# Nanobody substitutions against a dienelactone hydrolase domain

The target is a dienelactone hydrolase domain-containing protein from Mesangiospermae.

Target sequence: MASPQCCANPPTLNPAGGEGKVVDSFGGIKSYVAGAAESKAAVILVSDVFGFEAPNLRKIADKVASSGYFVVVPDFLHGDPLVLESTEKPFPVWIKEHGPDKAFEEAKPVIAALKEKGASTVGAVGYCWGAKVVAELAKAHEIQAAVMCHPSFVTVDDIKEVKCPIAILGAEIDRMSPPEVVKQFEQVLSSKSGIGHFVKIFPGVEHGWTVRYKSDDAHAVKSAEEALADMIDWFNKNLKAIGGACDPAPATSSV

Starting nanobody (both chains are numbered sequentially, without an antibody scheme): QVQLQESGGGLEQPGGSLRLSCATSGVIFRFIDMGWYRQAPGKQRELVATFVLGDIIAYADFVEGRFTISRDNAKNTVYLQMNGLRPEDTAVYYCHAALYDPRGSDADEYWGQGTQVTVSS

Co-folded model of the target and the binder:
Amino acid sequence: MASPQCCANPPTLNPAGGEGKVVDSFGGIKSYVAGAAESKAAVILVSDVFGFEAPNLRKIADKVASSGYFVVVPDFLHGDPLVLESTEKPFPVWIKEHGPDKAFEEAKPVIAALKEKGASTVGAVGYCWGAKVVAELAKAHEIQAAVMCHPSFVTVDDIKEVKCPIAILGAEIDRMSPPEVVKQFEQVLSSKSGIGHFVKIFPGVEHGWTVRYKSDDAHAVKSAEEALADMIDWFNKNLKAIGGACDPAPATSSV
Amino acid sequence: QVQLQESGGGLEQPGGSLRLSCATSGVIFRFIDMGWYRQAPGKQRELVATFVLGDIIAYADFVEGRFTISRDNAKNTVYLQMNGLRPEDTAVYYCHAALYDPRGSDADEYWGQGTQVTVSS
Repeated sequence: MASPQCCANPPTLNPAGGEGKVVDSFGGIKSYVAGAAESKAAVILVSDVFGFEAPNLRKIADKVASSGYFVVVPDFLHGDPLVLESTEKPFPVWIKEHGPDKAFEEAKPVIAALKEKGASTVGAVGYCWGAKVVAELAKAHEIQAAVMCHPSFVTVDDIKEVKCPIAILGAEIDRMSPPEVVKQFEQVLSSKSGIGHFVKIFPGVEHGWTVRYKSDDAHAVKSAEEALADMIDWFNKNLKAIGGACDPAPATSSV
Repeated sequence: QVQLQESGGGLEQPGGSLRLSCATSGVIFRFIDMGWYRQAPGKQRELVATFVLGDIIAYADFVEGRFTISRDNAKNTVYLQMNGLRPEDTAVYYCHAALYDPRGSDADEYWGQGTQVTVSS
């Protein structure tokens, strides 16, 4: 291993990876897109600090797209992902240029562009840093369903203000959002009226596992696949009842 | 306020070892970044080793496996074990920490006063 923290291993980025395509601008932002353009339901994937070229993030985008969604993965980092060993731009410097509040504002034109293409519902999932962006979108009710994976920078006060159904997929071993904090989020959500929620803590995995697992770690792979399935189920429940025209008109009732 | 206090510097011979300590008045579990920088005379301050985003460890290339960062959350202390010291490691070593404010896009940074490491030539 190149690092003593194997589960925090930054990805090898691949700008040509995935089965979708990179477009120069979607709602003003360079983006990876996948899925059928005519889909009535869309999902935005908001990356961690390592950006939208991460291979496992592209794999997630392709899988979500194959489940009947138009998927956008915007480059909110503008080609400037975090480089852990950088002397010139260490994390405290990098975060000043790449705050989640900036990405929150940039996501609004992306959502508008999705609606212009015909999406009637828009969901979002965020990973680590991206979970804070998604939390802000949920607080502003810019999206109809939210998923947060191993969130960073999300507070109990954020969760108090969410306005859409939200799923939280946490890691058992996580210093950014440890299980006790994730359980506080669940307690807050349970007290809210009219907001669906789903909270799950995955055993034996660490912060970032959903996008930074190693393919030869069978437990991490299985746990990442379970998180992906839970996320897709959440979006199916909360987006497709509006985004699909699959049911016949209900029979006229008597009375 | 958060205060950082380094100790463990001193004079050493090439190939020798030192262990630096950084005690903090804050809870180190809450820092998003926590680690060590150094500054040699006439040079800019540079990263040596740090915890990033809580649990990720980053080392500068010049460390070449000679230094190890660690922490003891119960003592609110971060350590730098320095082995295989070279004359070019001579510098003031600074403890550094950062807190991220989730309500804004800014990181509050904290620096110790530094501890001198001198490796004889």

Every structure here, and every gain, loss or tie in binding, is a computed estimate rather than a measurement.

## 1. D33E and D55P

Together, D33E and D55P likely make the nanobody a much looser binder than the starting design. Originally, D33 in CDR1 rests against target F91 and P92, and D55 in CDR2 forms a salt bridge with target R175. Proline removes that charge and constrains the backbone, which may matter, but the variant has no reliable pose in which to check.

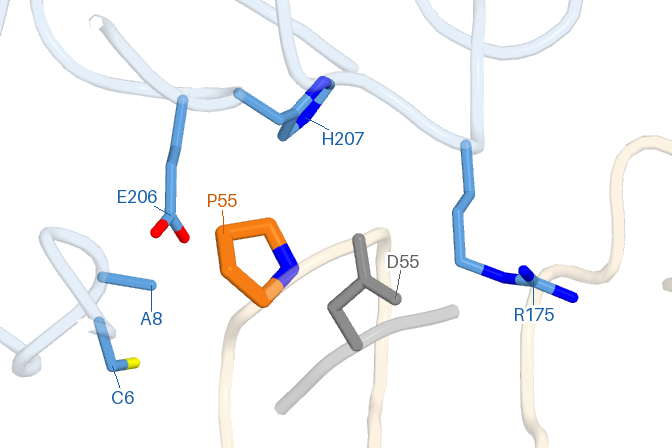
D55P beside target R175, E206 and H207, with the old side chain gray, the new one orange and target residues blue. Here and below, any dashes link polar atoms that lie close in one sampled model; the discussion ignores those that don't recur across predictions.

## 2. D33G and D55I

By the model's reckoning, the D33G/D55I variant is a far weaker binder than the starting design, which remains the current lead. Glycine gives up the side chain touching target F91 and P92, and isoleucine cannot pair with target R175. The complex is too uncertain to inspect, though both this variant and the last remove the acid at binder position 55.

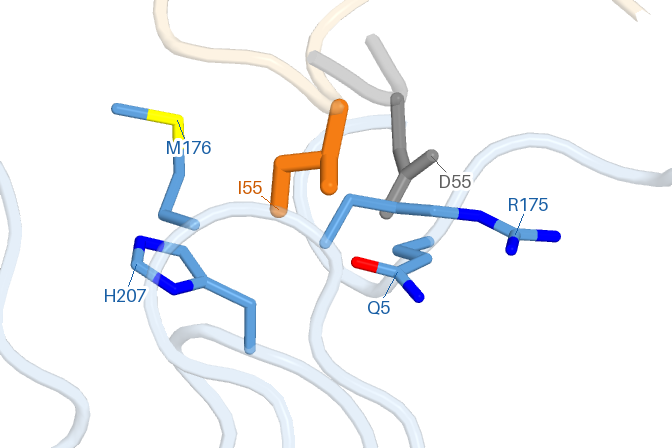
D55I with target R175, M176 and H207.

## 3. D55E and D101N

When D55E and D101N are introduced, predicted binding improves greatly, and both are carried forward. The longer E55 packs against target C6 and R175, although the salt bridge is gone. Binder position 101, in CDR3, has no steady contact as either residue.

Elsewhere, binder L53 gains target C128 and F153, and binder Y37 meets target P90, while binder Y100 loses target I95 and binder P102 loses target F153 and T155. Better seating of CDR2 may explain the gain, but either substitution could be responsible.

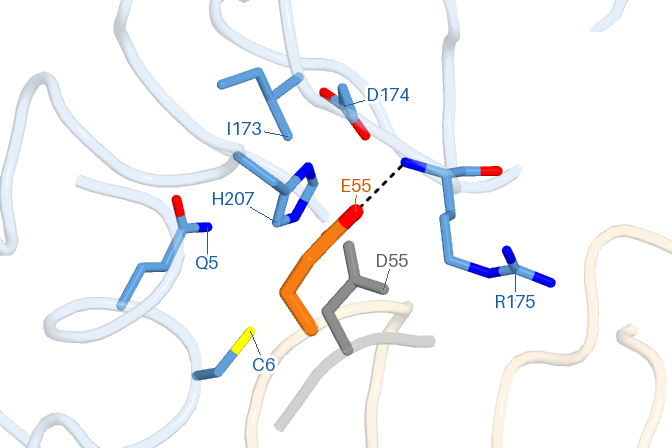
D55E with target C6, I173, D174 and R175.

## 4. F29S and I56L

F29S with I56L likely gives a looser binder than the current lead. Binder position 29, in CDR1, only grazes target R175 before and after, and L56 in CDR2 packs against target F50 and L84 just as isoleucine does. The losses lie elsewhere: binder H96 leaves target P92, and binder S105 loses its hydrogen bond to the backbone of target D101. The substituted residues' own contacts do not explain the decline.

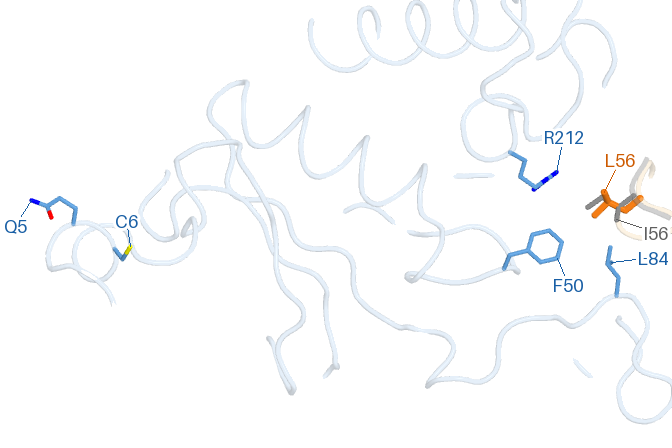
I56L with target F50, L84 and R212.

## 5. L53K and S105Y

The model rates the L53K/S105Y variant far weaker than the current lead and cannot place it convincingly. In the lead, binder L53 sits among target V49, F91, C128, F153 and M176, a nonpolar pocket where burying a lysine should be costly. S105 in CDR3 hydrogen bonds to target D101, and tyrosine may be too large to do likewise. Either change could account for the drop.

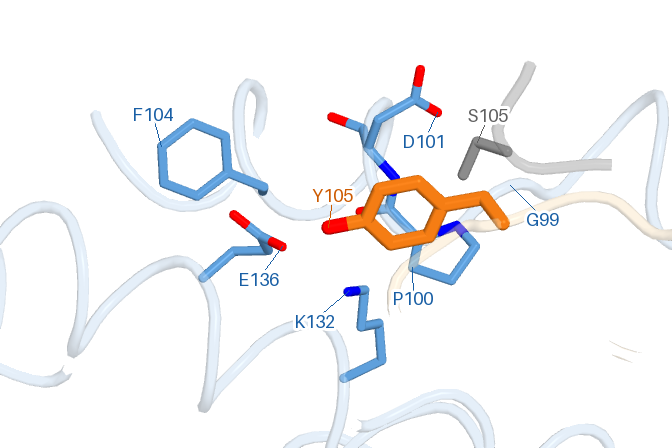
S105Y laid onto the earlier design's pose, near target G99, P100, D101 and K132.

## 6. I56A, I57F and A98S

When I56A, I57F and A98S enter the current lead, computed binding is greatly weakened, with no dependable pose. Alanine removes most of the side chain covering target F50 and L84, while phenylalanine adds bulk where binder I57 meets target C6. A98 in CDR3 only brushes target P92. Lost hydrophobic packing in CDR2 is a plausible cause, though it is not isolated.

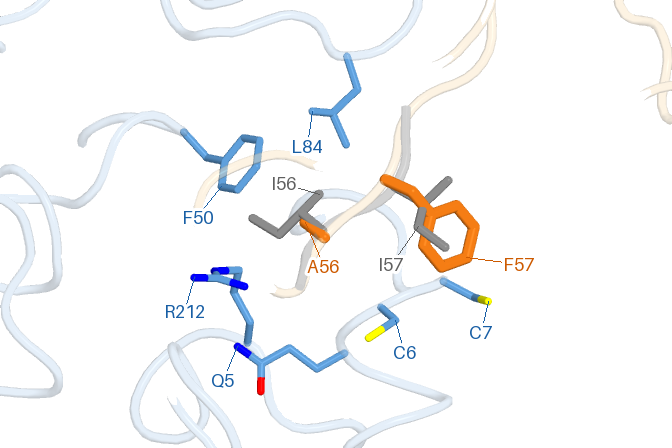
I56A and I57F laid onto the earlier design's pose, with target C6, F50 and L84.

## 7. D33G and E55D

D33G and E55D likely loosen binding relative to the current lead. G33 loses the contact with target P92. D55 restores the salt bridge to target R175 but no longer touches target C6, and binder L53 slips off target C128. A recovered salt bridge is evidently no guarantee of a better design; glutamate's extra reach may be worth more here.

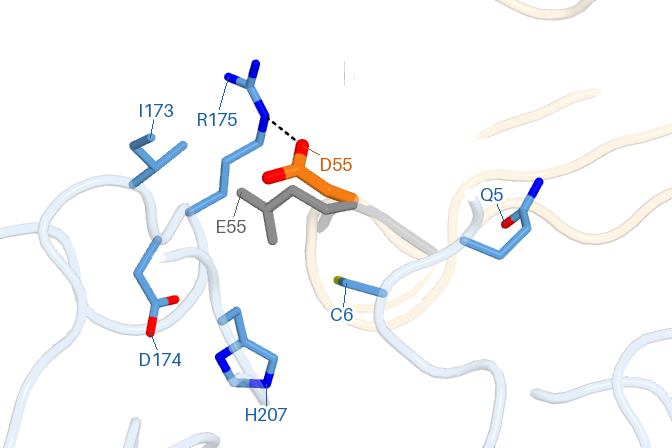
E55D with target C6, D174 and R175.

## 8. D33G and D106S

By the model's reckoning, the D33G/D106S variant binds about as well as the current lead, which stays in place. G33 again lets go of target P92, and in CDR3, S106 only skims target K96, against which the aspartate packs. Binder L53 loses target C128, and binder S105 loses its hydrogen bond to the backbone of target D101. Since D33G is tolerated here, E55D is the likelier culprit in variant 7, unless D106S is compensating.

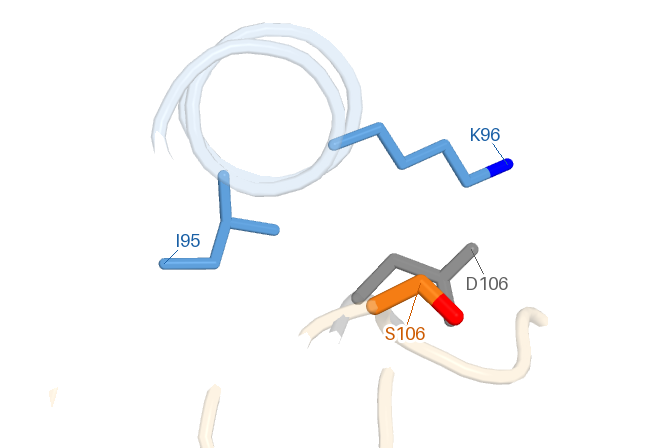
D106S with target I95 and K96.

## 9. A58W and Y100S

With A58W and Y100S introduced, predicted binding falls sharply and no trustworthy pose emerges. A58 in CDR2 lies against target L84, where tryptophan may not fit. Y100 in CDR3 packs against target P100 and F153, and serine cannot replace the broad surface of its ring. Crowding, lost packing or both could be at work.

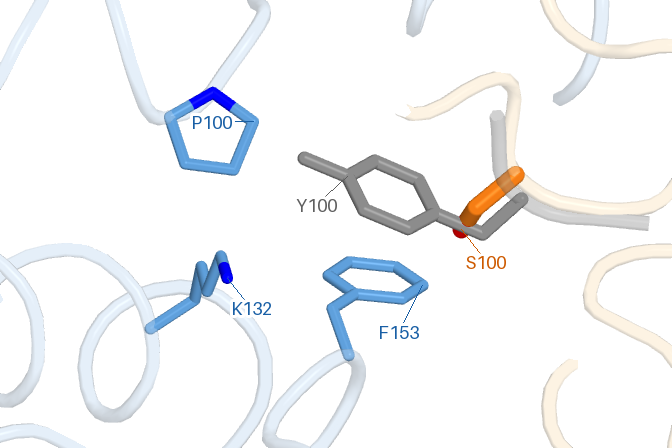
Y100S laid onto the earlier design's pose, with target P100, K132 and F153.

## 10. F31N and D106S

F31N with D106S likely makes a tighter binder, and this variant becomes the current lead. Neither new residue does much directly: N31 in CDR1 grazes target M176 as the phenylalanine does, and S106 trades packing on target K96 for light contact with I95 and K96.

Around them, binder R30 gains target V181 and binder Y100 gains target F91 and I95, while binder I32 leaves target F91 and F153 and binder D33 leaves target P92. The benefit may come from this repacking. D106S also appears in the neutral variant 8, which points tentatively to F31N or the combination.

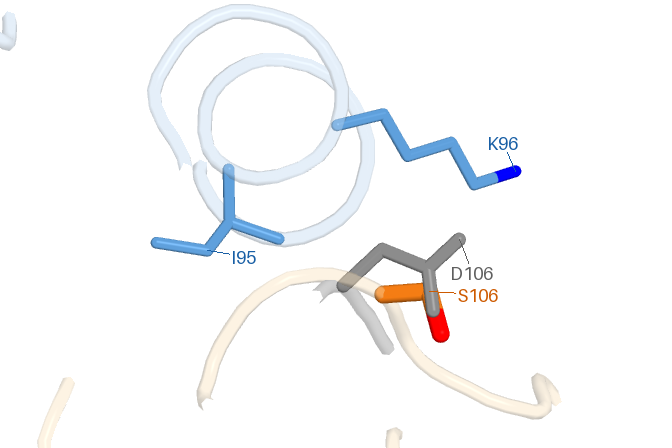
D106S beside target I95 and K96.

## 11. S105A, A107L and E109K

In the model, the S105A/A107L/E109K variant is a far weaker binder than the current lead, and its placement is uncertain. These CDR3 positions face the helical surface around target P92, K96 and D101. S105 and A107 touch it lightly, and E109 packs against target P92. Losing a hydroxyl, adding bulk and reversing a charge could each disturb the loop's fit.

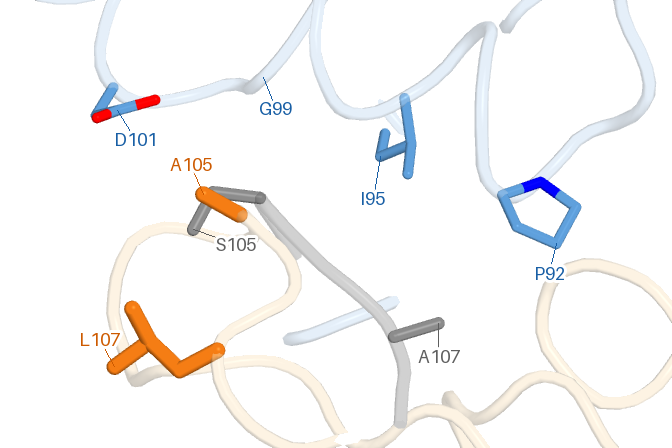
S105A and A107L with target P92, I95, G99 and D101.

## 12. A98P, R103G and E109D

When A98P, R103G and E109D are introduced, computed binding is much weakened, again without a credible pose. In the current lead, binder A98 and E109 both pack against target P92, while binder R103 just reaches target P100 and K132. Proline restricts the backbone, glycine frees it and aspartate shortens a contacting side chain, so CDR3 may no longer hold its shape.

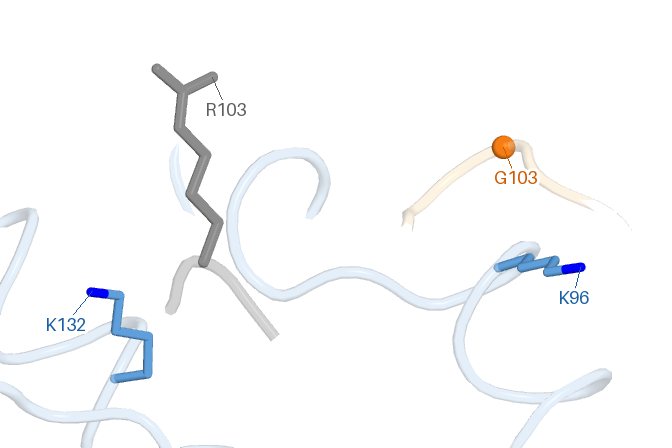
R103G laid onto the earlier design's pose, near target K96 and K132.

## 13. R30I and I56R

R30I and I56R likely make the binder far looser than the current lead. R30 in CDR1 hydrogen bonds to the backbone of target V154 and M176 and packs against target V181; isoleucine loses those bonds and makes only glancing contact. R56 keeps target F50 but gives up target A8 and L84, and it brings positive charge close to target R212. Both changes look unfavorable, and a new contact between binder A107 and target P92 does not make up for them.

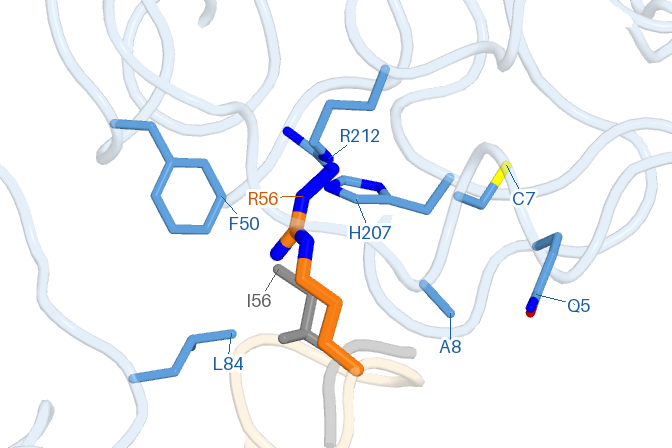
I56R with target A8, F50, L84 and R212.

## 14. L53K and Y59A

By the model's reckoning, the L53K/Y59A variant is far weaker than the current lead, with no well-defined complex. Binder L53 packs against target V49, F91, F153 and M176, whereas Y59 in CDR2 hardly reaches target E85. Lysine at 53 has now accompanied a large drop with different partners, suggesting that this pocket resists charge, although Y59 could also support the nanobody's fold.

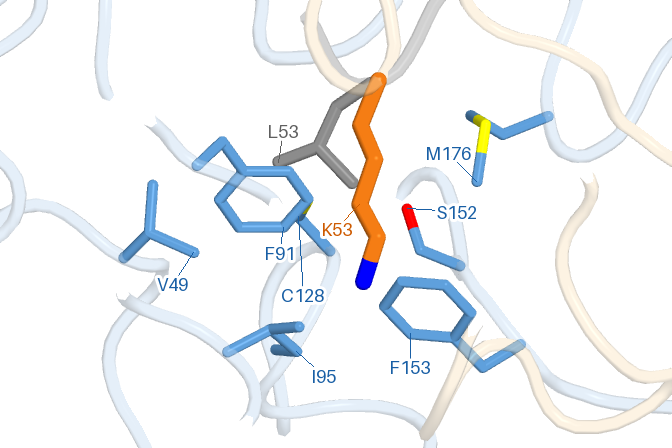
L53K laid onto the earlier design's pose, among target V49, F91, C128, F153 and M176.

## 15. F29S, L99V and R103K

When F29S, L99V and R103K are introduced, predicted binding improves, and all three are kept. S29 only grazes target R175, losing the backbone hydrogen bond that F29 makes in the preceding lead. Binder position 99 has no steady contact either way, and K103 stays as lightly engaged with target P100 and K132 as the arginine.

The gains are indirect: binder E55 picks up target I173, binder I56 picks up target N9, and binder Y100 picks up target P92. The loops may be settling differently. F29S also appears in the weaker variant 4, so it is not reliably helpful in itself.

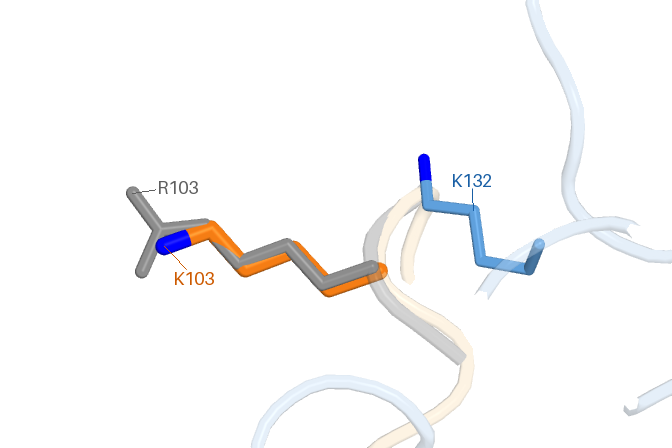
R103K beside target K132.

## 16. G104K and S106D

G104K with S106D likely yields a looser binder than the current lead, so neither is kept. G104 in CDR3 lies lightly against target I95, G99, P100 and F153, while the lysine has no steady contact. D106 skims target K96 but loses target I95. Binder P102 regains target F153 and T155, and binder S105 hydrogen bonds to target D101, yet binder E55 loses target I173 and D174. A shift in CDR3 may come at the expense of CDR2.

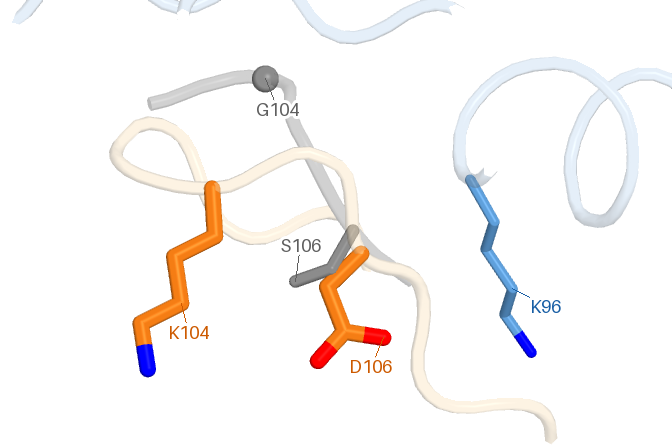
G104K and S106D near target K96, with the old binder laid onto the new pose.

## The final design and the target's preferences

The best design is variant 15, which carries F29S, F31N, D55E, L99V, D101N, R103K and D106S. It is predicted to bind far better than the starting nanobody, with a confidently modelled interface.

Final sequence: QVQLQESGGGLEQPGGSLRLSCATSGVISRNIDMGWYRQAPGKQRELVATFVLGEIIAYADFVEGRFTISRDNAKNTVYLQMNGLRPEDTAVYYCHAAVYNPKGSSADEYWGQGTQVTVSS

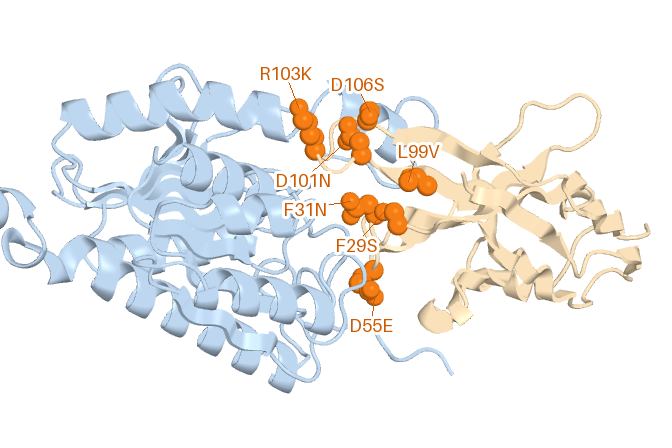
The whole final complex, with the target pale blue, the binder pale orange and side chains that differ from the start as orange spheres.

The predictions favor a hydrophobic core built from CDR2 and CDR3. Binder L53 fills the pocket of target V49, F91, C128 and F153. Binder V52, I56 and a small A58 cover target L84, with I56 also reaching target F50. The aromatic binder Y100 spans target F91, P92, I95 and F153, while binder A98, A107 and E109 gather around target P92.

Around that core, they favor polar groups that reach the target's backbone. Binder R30 hydrogen bonds to it at V154 and M176, and binder E55 at R175; glutamate appears preferable to aspartate even without a salt bridge. Framework N73 and N76 of the binder also hydrogen bond to target R175, and the backbone of binder P102 bonds to target K132.

The modelled results argue against positive charge at binder positions 53 and 56, removing the acid at 55, stripping the large side chains at 30 and 100, and adding bulk at 58 or along CDR3 positions 104, 105 and 107. Lightly engaged positions such as 31, 103 and 106 seem more open to change. Because every variant combines substitutions, each of these preferences remains an inference.